# Mutating a minibinder against a LysR family substrate-binding domain

The starting design was a 91-residue minibinder with two helices joined by a long loop, and all three parts lay against the target, a LysR family substrate-binding domain-containing protein from Streptomyces antibioticus. Every effect reported here rests on how a structure prediction model rated the interface, so structures and outcomes alike were computed, not measured.

Target sequence: MAEFGLPDPSAGLAGGSTDVAFIRLPSATHGLAITPLFTEPCVVGVSAAHPMSRRERVRVADLLDEPIAIGRTDDGVWRDFWTLAGHRPGKRARNVVETHSQREEGEVVAAGMACSVTPAAARRHSPHPGVRFITIGDHPGSVVAVAHRSGGTNPLVASFVDSAVVVRDRETQILHTIEGAPEAG

Starting binder: KSKKKKKLEKEKKKLKKKIEDLILKLLLFGDFPDSSSESEDDGDGGHSRFVFAFSLNDDDDVSKDSHHSKEFKKLFKLFRKVKKLEEKKEK

Predicted starting complex, target first:
């Protein structure tokens, strides 16, 4: 039986259960060596019944009065980014609906109980018939990076990071499509 | 330069190419369970916003975890093969 703790944006790197990871930024990165790969735009998932679902694009200001779903985490940097805290008075999220899984998050959003700020990839890979994903025009994108703990690096970790960098540098056009196409979808 | 050493380098090069191809697929499409899974999103909390990771320790095999795509599981397996080849070379 697997034991589940709080969501960990370091993907087990900080606690030592993993040695190399692809992670998303912003997040708490103390003690990690980070190699950025590409930036992905952000979207908001809303109920298909929500008035905003008919829009092609929203602004962060349209979302500030909406409840926002997110998994419980001790990573305040991560939580602040996905709950739009930097856009609020006092730089704090409010009206947060804590969820325990991505499936629960989808159900919460579909039921109209909250919206969800996610990377654009959720539009393609986490479809839910009751959820519509809409581009957020003025929230920064999230960086995807390969990461490992700094210092004492295992040569195999270094080799894996080199492989990720080779992919980034060779496939720039394909990865740019991810970065540049929030409207294309 | 022995035949054994040359053969190991050729095999390692092949595995690294496969690893690069799988990394690209995972970066493009994310690490989502296969559509044939009954639980496409098995509830890793909101943190599972499309990150993935693995350990270099061979005694804990994340490939048994139903929360990962077949591409991730293949990548993990190939990376462990490269690790074993590197250990033979070091000896």
């Amino acid at each position: 039986m697997a034991e589940f703790g709080l969501p960990d944006p370091s993907a087990g790197l900080a606690g030592g259960s993993t040695d190399v990871a692809f992670i998303r930024l912003p997040s708490a990165t103390h003690g990690l060596a980070i190699t950025p790969l590409f930036t992905e735009p952000c979207v908001v998932g809303v109920s298909a019944a929500h008035p905003m679902s008919r829009r092609e694009r929203v602004r962060v200001a349209d979302l500030l009065d909406e409840p926002i779903a997110i998994g419980r985490t001790d990573d305040g940097v991560w939580r602040d980014f996905w709950t739009l805290a930097g856009h609020r008075p006092g730089k704090r999220a409010r009206n947060v609906v804590e969820t325990h899984s991505q499936r629960e998050e989808g159900e919460v959003v579909a039921a109209g109980m909250a919206c969800s700020v996610t990377p654009a990839a959720a539009r393609r890979h986490s479809p839910h018939p009751g959820v519509r994903f809409i581009t957020i025009g003025d929230h920064p994108g999230s960086v995807v990076a390969v990461a490992h703990r700094s210092g004492g690096t295992n040569p195999l970790v270094a080799s894996f990071v080199d492989s990720a960098v080779v992919v980034r540098d060779r496939e720039t056009q394909i990865l740019h499509t991810i970065e540049g196409a929030p409207e294309a979808g | 330069k022995s035949k054994k050493k040359k053969k190991l380098e050729k095999e390692k090069k092949k595995l690294k190419k496969k690893i690069e191809d799988l990394i690209l697929k995972l970066l493009l499409f994310g690490d989502f369970p296969d559509s044939s899974s009954e639980s496409e999103d098995d509830g890793d909390g909101g943190h599972s916003r499309f990150v993935f990771a693995f350990s270099l320790n061979d005694d804990d095999d994340v490939s048994k975890d139903s929360h990962h795509s077949k591409e991730f599981k293949k990548l993990f397996k190939l990376f462990r093969k490269v690790k074993k080849l590197e250990e033979k070379k070091e000896k």

The binder's first helix laid Ile23, Leu24 and Leu27 across a hydrophobic surface that included target Phe22, Phe38, Phe160 and Val167. In the loop, Arg49 reached target Trp78, Trp82 and Glu105, while Phe52 and Phe54 paired with the target's backbone. The second helix covered target Leu156 and Phe160. Each trial was made on the best design so far, called the reference, and compared with it.

## Trial 1: His67→Ser

Binder His67, in the second helix, had no stable contact with the target. The predicted effect of serine was neutral. It found no partner either, which probably explains why losing the ring mattered so little.

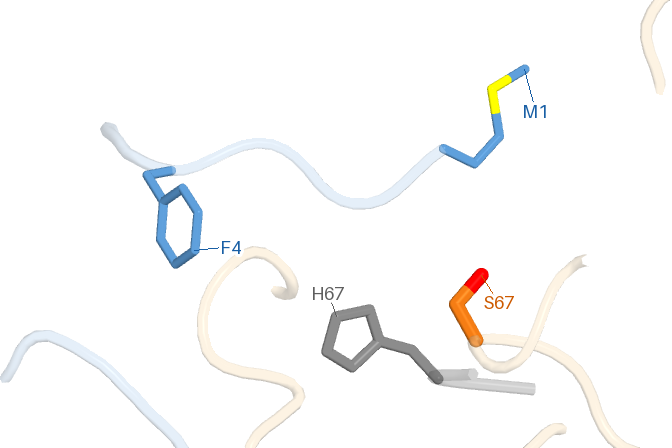
His67→Ser with target Met1 and Phe4, showing the old side chain in gray, the new one in orange and target residues in blue. Only one of the repeated predictions is pictured each time, with dashes for its possible hydrogen bonds; only those that persist from model to model count as bonds in the text.

## Trial 2: Phe79→Leu

Further along that helix, Phe79 rested against target Leu156 and Phe160. Swapping it for leucine left the prediction essentially unchanged. Leu79 kept only the Phe160 contact, suggesting that a smaller hydrophobic side chain was adequate here.

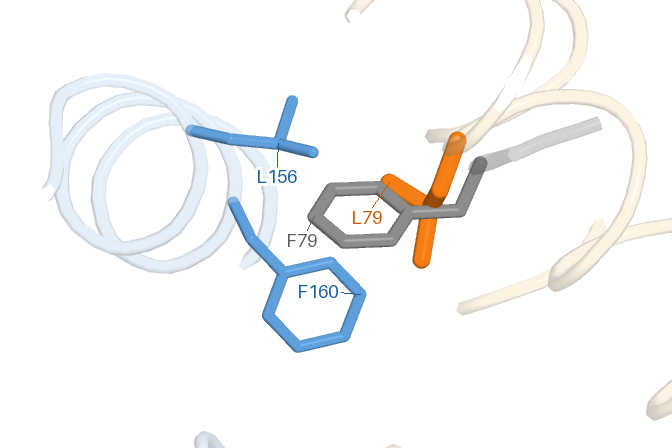
Phe79→Leu beside target Leu156 and Phe160.

## Trial 3: Phe29→Tyr + Ser48→Gln + Phe50→Trp + Phe79→Leu

In the first helix, the backbone of Phe29 hydrogen-bonded to target His125. Loop residues Ser48 and Phe50 grazed target Gln102 and Arg24, respectively, and Phe79 sat on target Leu156 and Phe160. Together the mutations had a neutral predicted effect.

Tyr29 kept the backbone bond, Gln48 hydrogen-bonded to target Gln102, Trp50 remained peripheral, and Leu79 met target Ser159 and Phe160. The new hydrogen bond may have done little more than replace one with water.

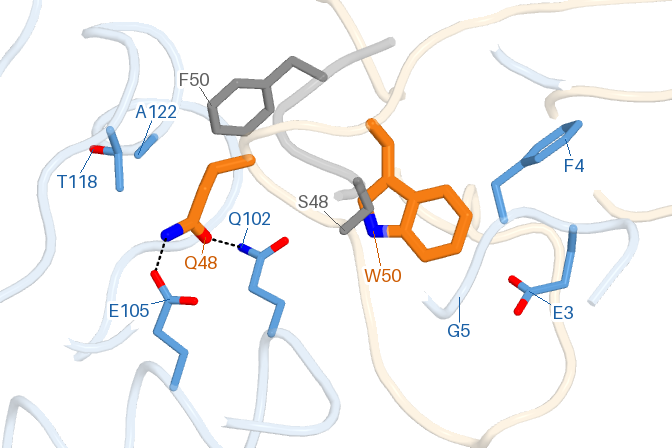
Phe50→Trp and Ser48→Gln, with target residues including Phe4, Gln102, Glu105 and Thr118.

## Trial 4: Lys16→Leu + Asp41→His + His47→Ile + Lys83→Asp

On the helices, Lys16 hydrogen-bonded to target Ser159 and Lys83 leaned on target Leu156. Neither Asp41 nor His47 in the loop had a lasting partner. The predicted effect was again neutral.

The binder shifted, and Ile47 made a backbone bond with target Gln102 while settling among target residues including Val109, Thr118 and Phe133. His41 stayed free, and Leu16 and Asp83 hardly reached the target. Gains in the loop may have offset losses on the helices.

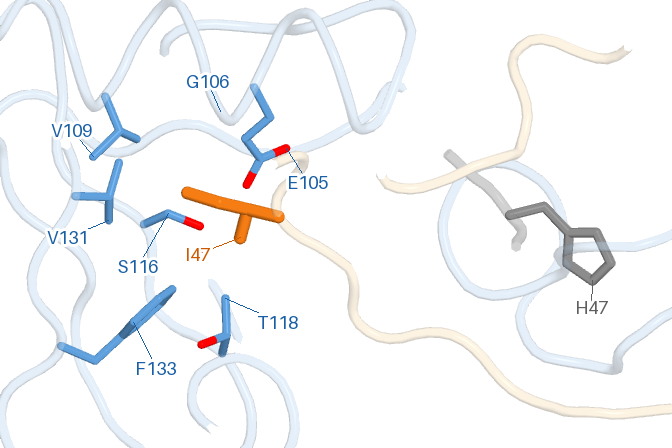
His47→Ile among target Glu105, Val109, Thr118 and Phe133, with the old binder overlaid on the new pose.

## Trial 5: Leu24→Tyr + Asp42→Lys + Ser55→Pro + His67→Asp

Leu24 lay against target Val167 and Glu171. In the loop, Asp42 formed a salt bridge with target Arg103 and Ser55 hydrogen-bonded to target Asp19, whereas binder His67 was unengaged. This set had a negative predicted effect.

In an altered pose, Tyr24 traded target Val167 for Ile174, Lys42 lost the salt bridge, and Pro55 lost the hydrogen bond. Binder Asp41 took over the pairing with Arg103. Any of those losses could have contributed, and the trial did not separate them.

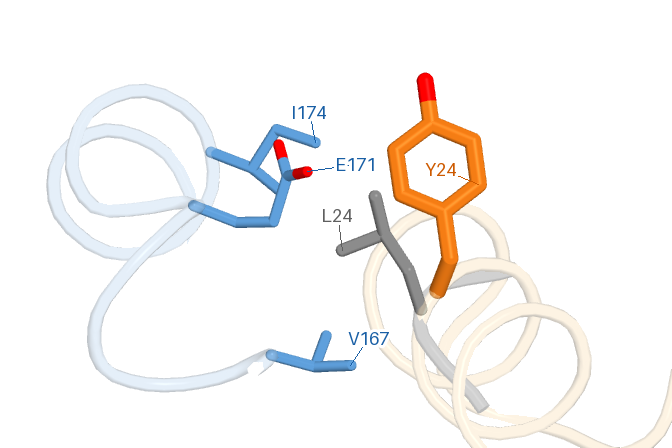
Leu24→Tyr with target Val167, Glu171 and Ile174.

## Trial 6: Ile23→Phe

Ile23 pointed from the first helix into target Phe22, Phe160, Ser163 and Val167. With phenylalanine there, the predicted effect was negative. The ring kept all those neighbors and added target Ala164, so lost contacts were not the explanation. It may have been too bulky for the space.

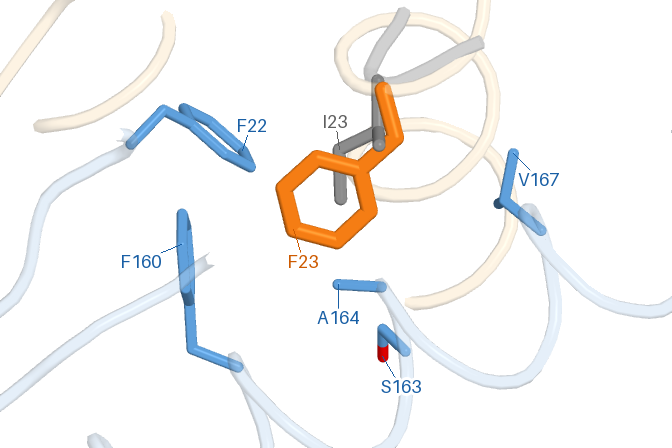
Ile23→Phe among target Phe22, Phe160, Ser163, Ala164 and Val167.

## Trial 7: Ile23→Val

The same isoleucine, in the same hydrophobic patch, was shortened by one carbon. The predicted effect was negative here too. Val23 touched target Phe22, Ala164 and Val167 but no longer Phe160 or Ser163. Since both a larger and a smaller residue fared worse, the site probably needed a close match in shape.

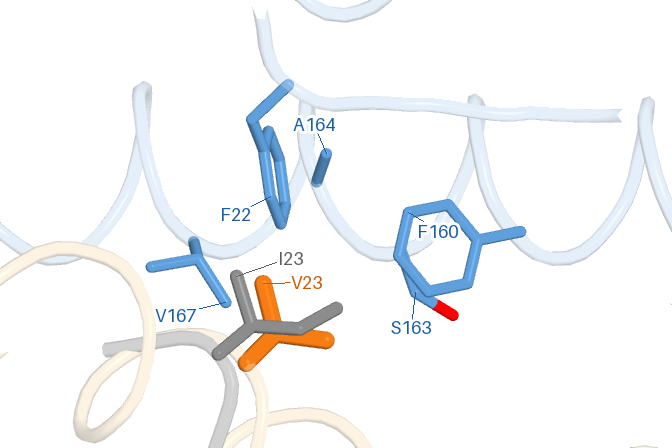
Ile23→Val with target Phe22, Phe160, Ser163, Ala164 and Val167.

## Trial 8: Glu20→Gly + Phe29→Val + Phe32→Leu + Glu86→Arg

Glu20, in the first helix, lay across target Val166 and Val167 and formed a salt bridge with Arg170. Binder Phe29 and Phe32 both contacted target His125, and Glu86 skimmed target Leu156. The combined predicted effect came out negative.

Gly20 gave up the packing and salt bridge, and Val29 lost the backbone bond. Leu32 still met His125, while Arg86 reached target Pro155 and Leu156. Glycine, which also tends to destabilize helices, was a plausible but unisolated cause.

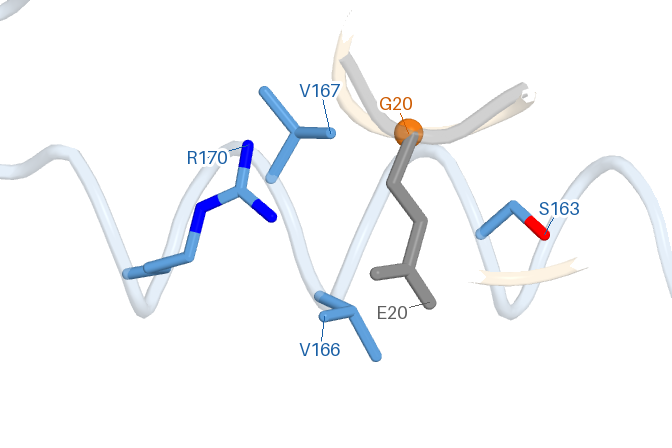
Glu20→Gly opposite target Ser163, Val166, Val167 and Arg170.

## Trial 9: Glu38→Lys + Arg49→Asp + Ser55→His + Leu75→Ser

Arg49 lay against target Trp78 and Trp82, paired with Glu105, and hydrogen-bonded to Arg24, Ser116 and Val117. Binder Ser55 bonded to target Asp19, Leu75 touched target Phe160, and loop residue Glu38 was free. The mutations produced a negative predicted effect.

The binder moved, with Lys38, Asp49 and Ser75 all lacking stable contacts, although His55 preserved the Asp19 bond. Losing the arginine's network seemed the likeliest cause, perhaps compounded by the polar serine at position 75.

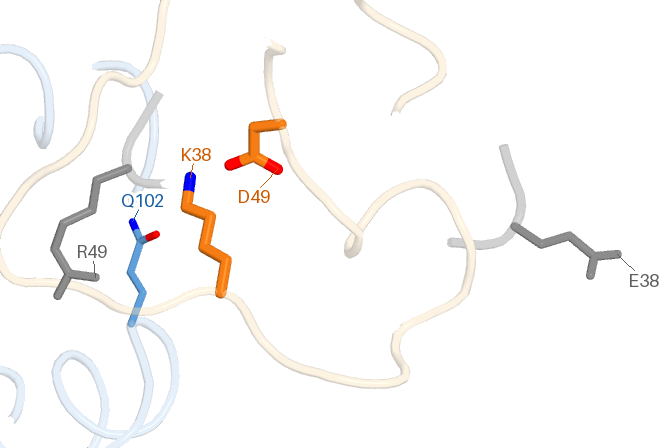
Arg49→Asp and Glu38→Lys with target Gln102, the old binder superimposed on the new pose.

## Trial 10: Glu20→Val

This time Glu20, the partner of target Val166, Val167 and Arg170, changed alone. Valine's predicted effect was negative. It still packed against both target valines and added Ser163, but the salt bridge disappeared and the pose changed. Hydrophobic contact apparently could not replace the charge pair, which Gly20 had also lacked.

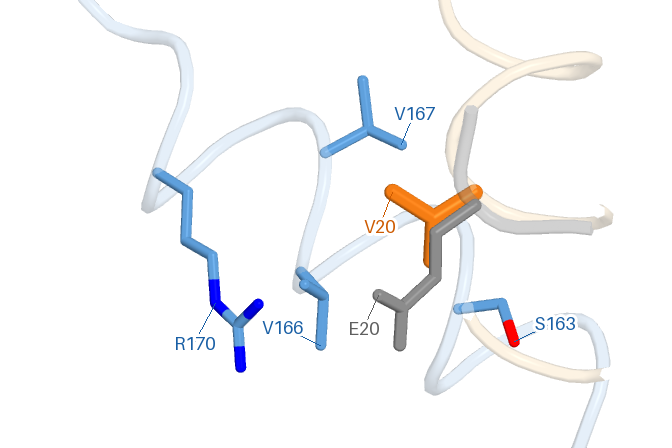
Glu20→Val facing target Ser163, Val166, Val167 and Arg170.

## Trial 11: Arg49→Asp

Arg49, held between the target's tryptophans and Glu105, was now the only residue mutated. The predicted effect was negative. Asp49 merely brushed target Arg24 and Gln102, and the binder shifted and shed contacts elsewhere. Aspartate was probably too short to lie along the rings and carried an unsuitable charge for Glu105.

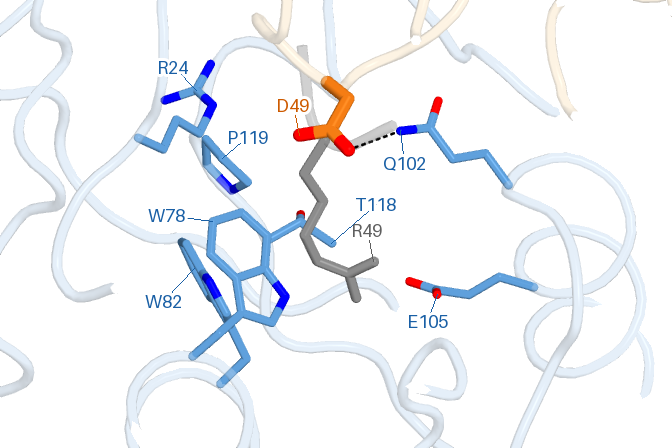
Arg49→Asp with target residues including Arg24, Trp78, Trp82 and Glu105.

## Trial 12: Leu75→Ile

Leu75, in the second helix, rested on target Phe160. Its isomer had a positive predicted effect, and this design replaced the starting one as the reference.

Ile75 touched the same ring, but the surroundings rearranged. Binder Leu26 gained target Phe22 as Ile23 lost it, Ser48 and Val51 gained packing, and Phe54 lost some. Moving the branch point may have seated the helices better, though the contacts gave no clear explanation.

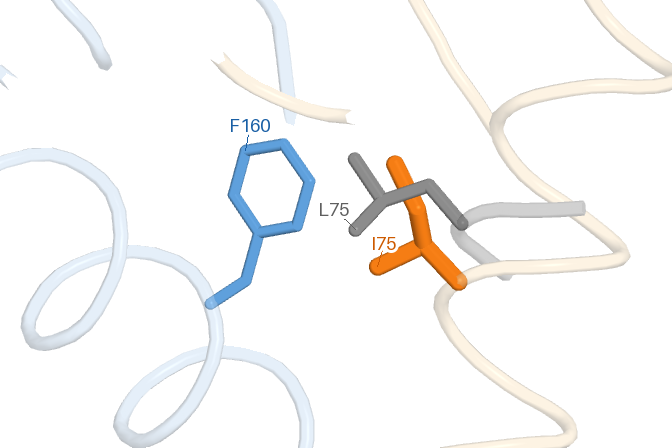
Leu75→Ile against target Phe160, with the old binder overlaid on the new pose.

## Trial 13: Ala53→Gly

Ala53 sat in the loop's backbone-paired stretch, against target Ala11, Thr18 and Ala21. Removing its methyl group gave a positive predicted effect, so Gly53 joined Ile75 in the reference.

Glycine made only light contact, while binder Val51 gained packing on target Arg24 and Trp78, and Arg49 lost its bond to target Ser116. A smaller, more flexible residue may have let the loop settle more comfortably.

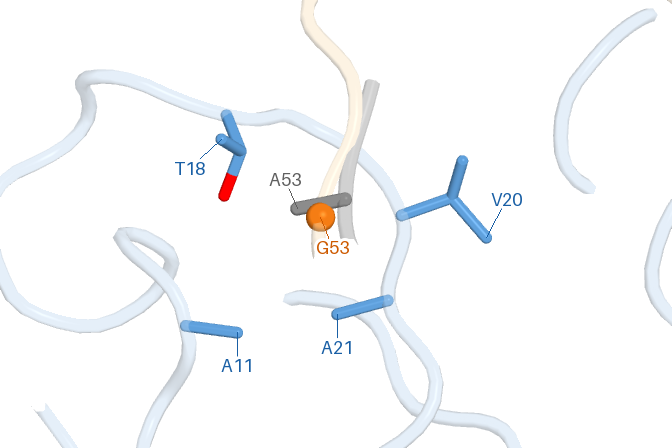
Ala53→Gly beside target Ala11, Thr18, Val20 and Ala21.

## Trial 14: Lys83→Gln

In this reference, Lys83 of the second helix no longer had a stable target contact. Glutamine made no appreciable difference to the prediction. It only grazed target Leu156, consistent with a position at the rim of the interface.

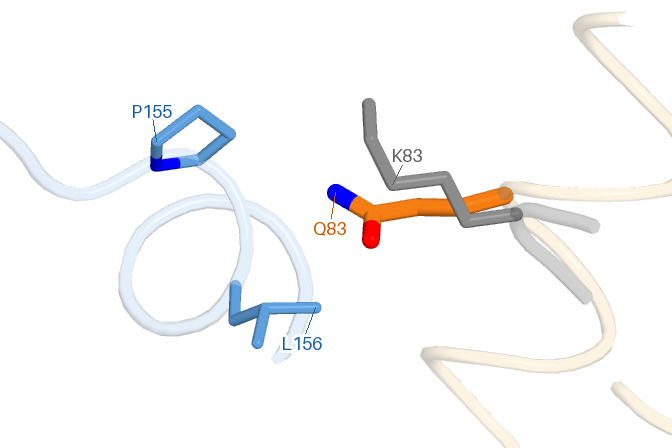
Lys83→Gln near target Pro155 and Leu156.

## Trial 15: Gly43→Glu

Loop residue Gly43 lightly touched target Arg103, Glu107 and His128. The predicted effect of glutamate was neutral. Glu43 made equally faint contact with target Gly5, Ser101 and Gln102, so its charge apparently found no useful partner.

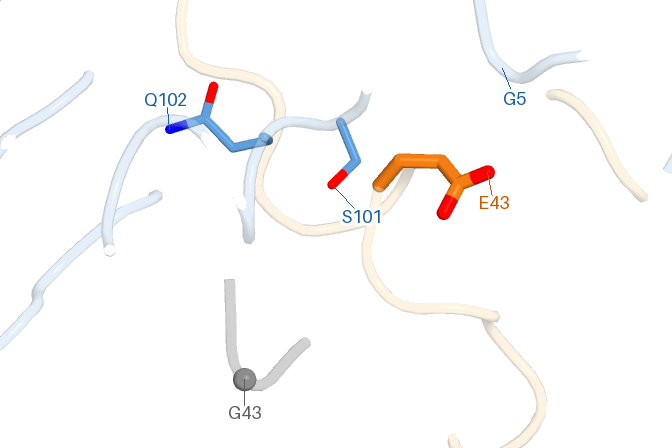
Gly43→Glu with target Gly5, Ser101 and Gln102, the old binder superimposed on the new pose.

## Trial 16: Gly30→Met + Asp31→Val + Phe32→Tyr + Phe52→Pro

Gly30 and Asp31 ended the first helix and Phe32 began the loop, all without stable contacts in the reference. Binder Phe52 packed against target Phe22 and paired with its backbone. The predicted effect was positive, and all four mutations were carried forward.

Met30 lay against target Phe22 and Val144, with a backbone bond to Arg24. Val31 met target Phe38 and Ile178, and Tyr32 rested on target Arg124. Pro52, which has no amide hydrogen, lost the Phe22 contacts, while Arg49 regained target Ser116. Extending the hydrophobic face probably helped, but no mutation could be credited individually.

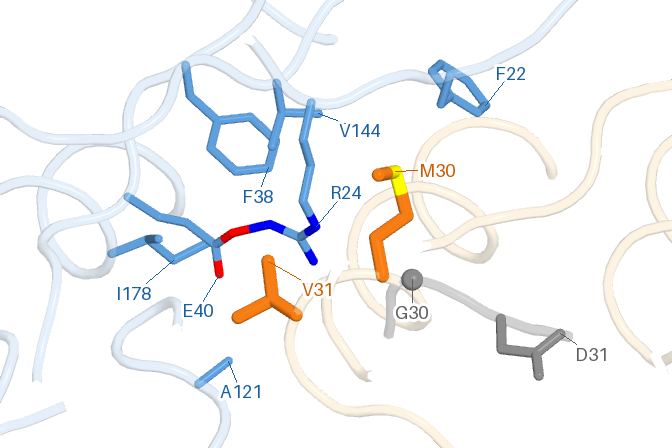
Asp31→Val and Gly30→Met among target Phe22, Arg24, Phe38, Val144 and Ile178, with the old binder overlaid on the new pose.

## Trial 17: Asp60→Gln

Asp60, late in the loop, had no lasting partner on the target. Removing its charge had a neutral predicted effect, and the reference stood. Gln60 was also unengaged, which likely accounted for the indifference.

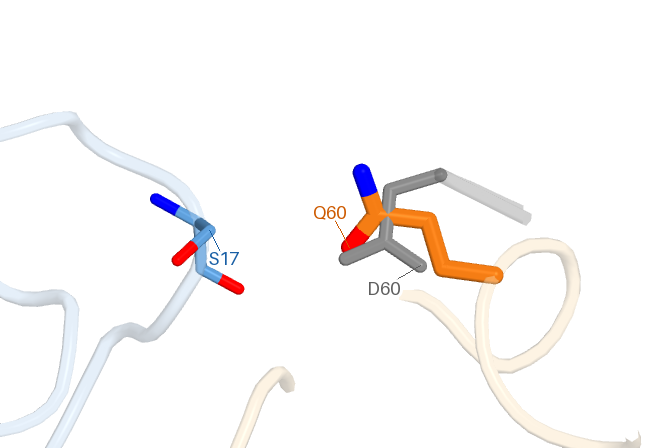
Asp60→Gln with target Ser17.

## The final design and what this target wants

The best design came from trial 16 and carried Gly30→Met + Asp31→Val + Phe32→Tyr + Phe52→Pro + Ala53→Gly + Leu75→Ile. It was predicted to be far better than the start, with a confidently modelled interface.

Final binder: KSKKKKKLEKEKKKLKKKIEDLILKLLLFMVYPDSSSESEDDGDGGHSRFVPGFSLNDDDDVSKDSHHSKEFKKIFKLFRKVKKLEEKKEK

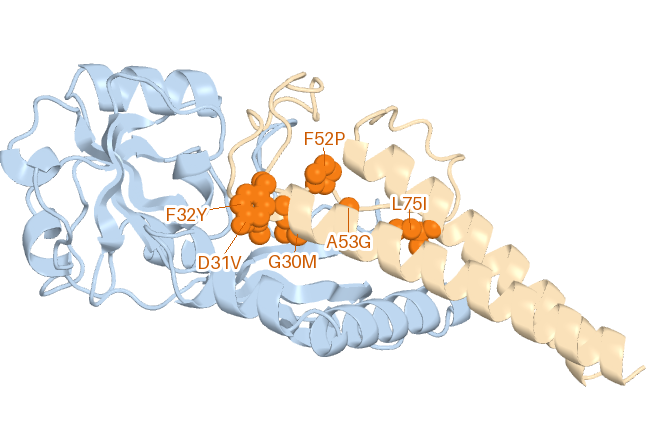
The final complex, with the target in pale blue, the binder in pale orange and side chains that differ from the start as orange spheres.

The predictions favored a hydrophobic face on the binder's first helix, with isoleucine at position 23, leucines at 24, 26 and 27, and Glu20 paired with target Arg170. Met30, Val31 and Tyr32 extended that face, although they were tested only together with Pro52.

In the loop, they favored Arg49 against target Trp78, Trp82 and Glu105, and glycine at 53, beside Phe54's backbone pairing with target Asp19 and Val20. On the second helix, hydrophobic residues covered target Phe160, with isoleucine preferred to leucine at 75 and either phenylalanine or leucine tolerated at 79.

The predictions argued against resizing binder Ile23, removing the charge of Glu20 or reversing that of Arg49. Single mutations at the loosely engaged binder positions 43, 60, 67 and 83 offered no predicted gain.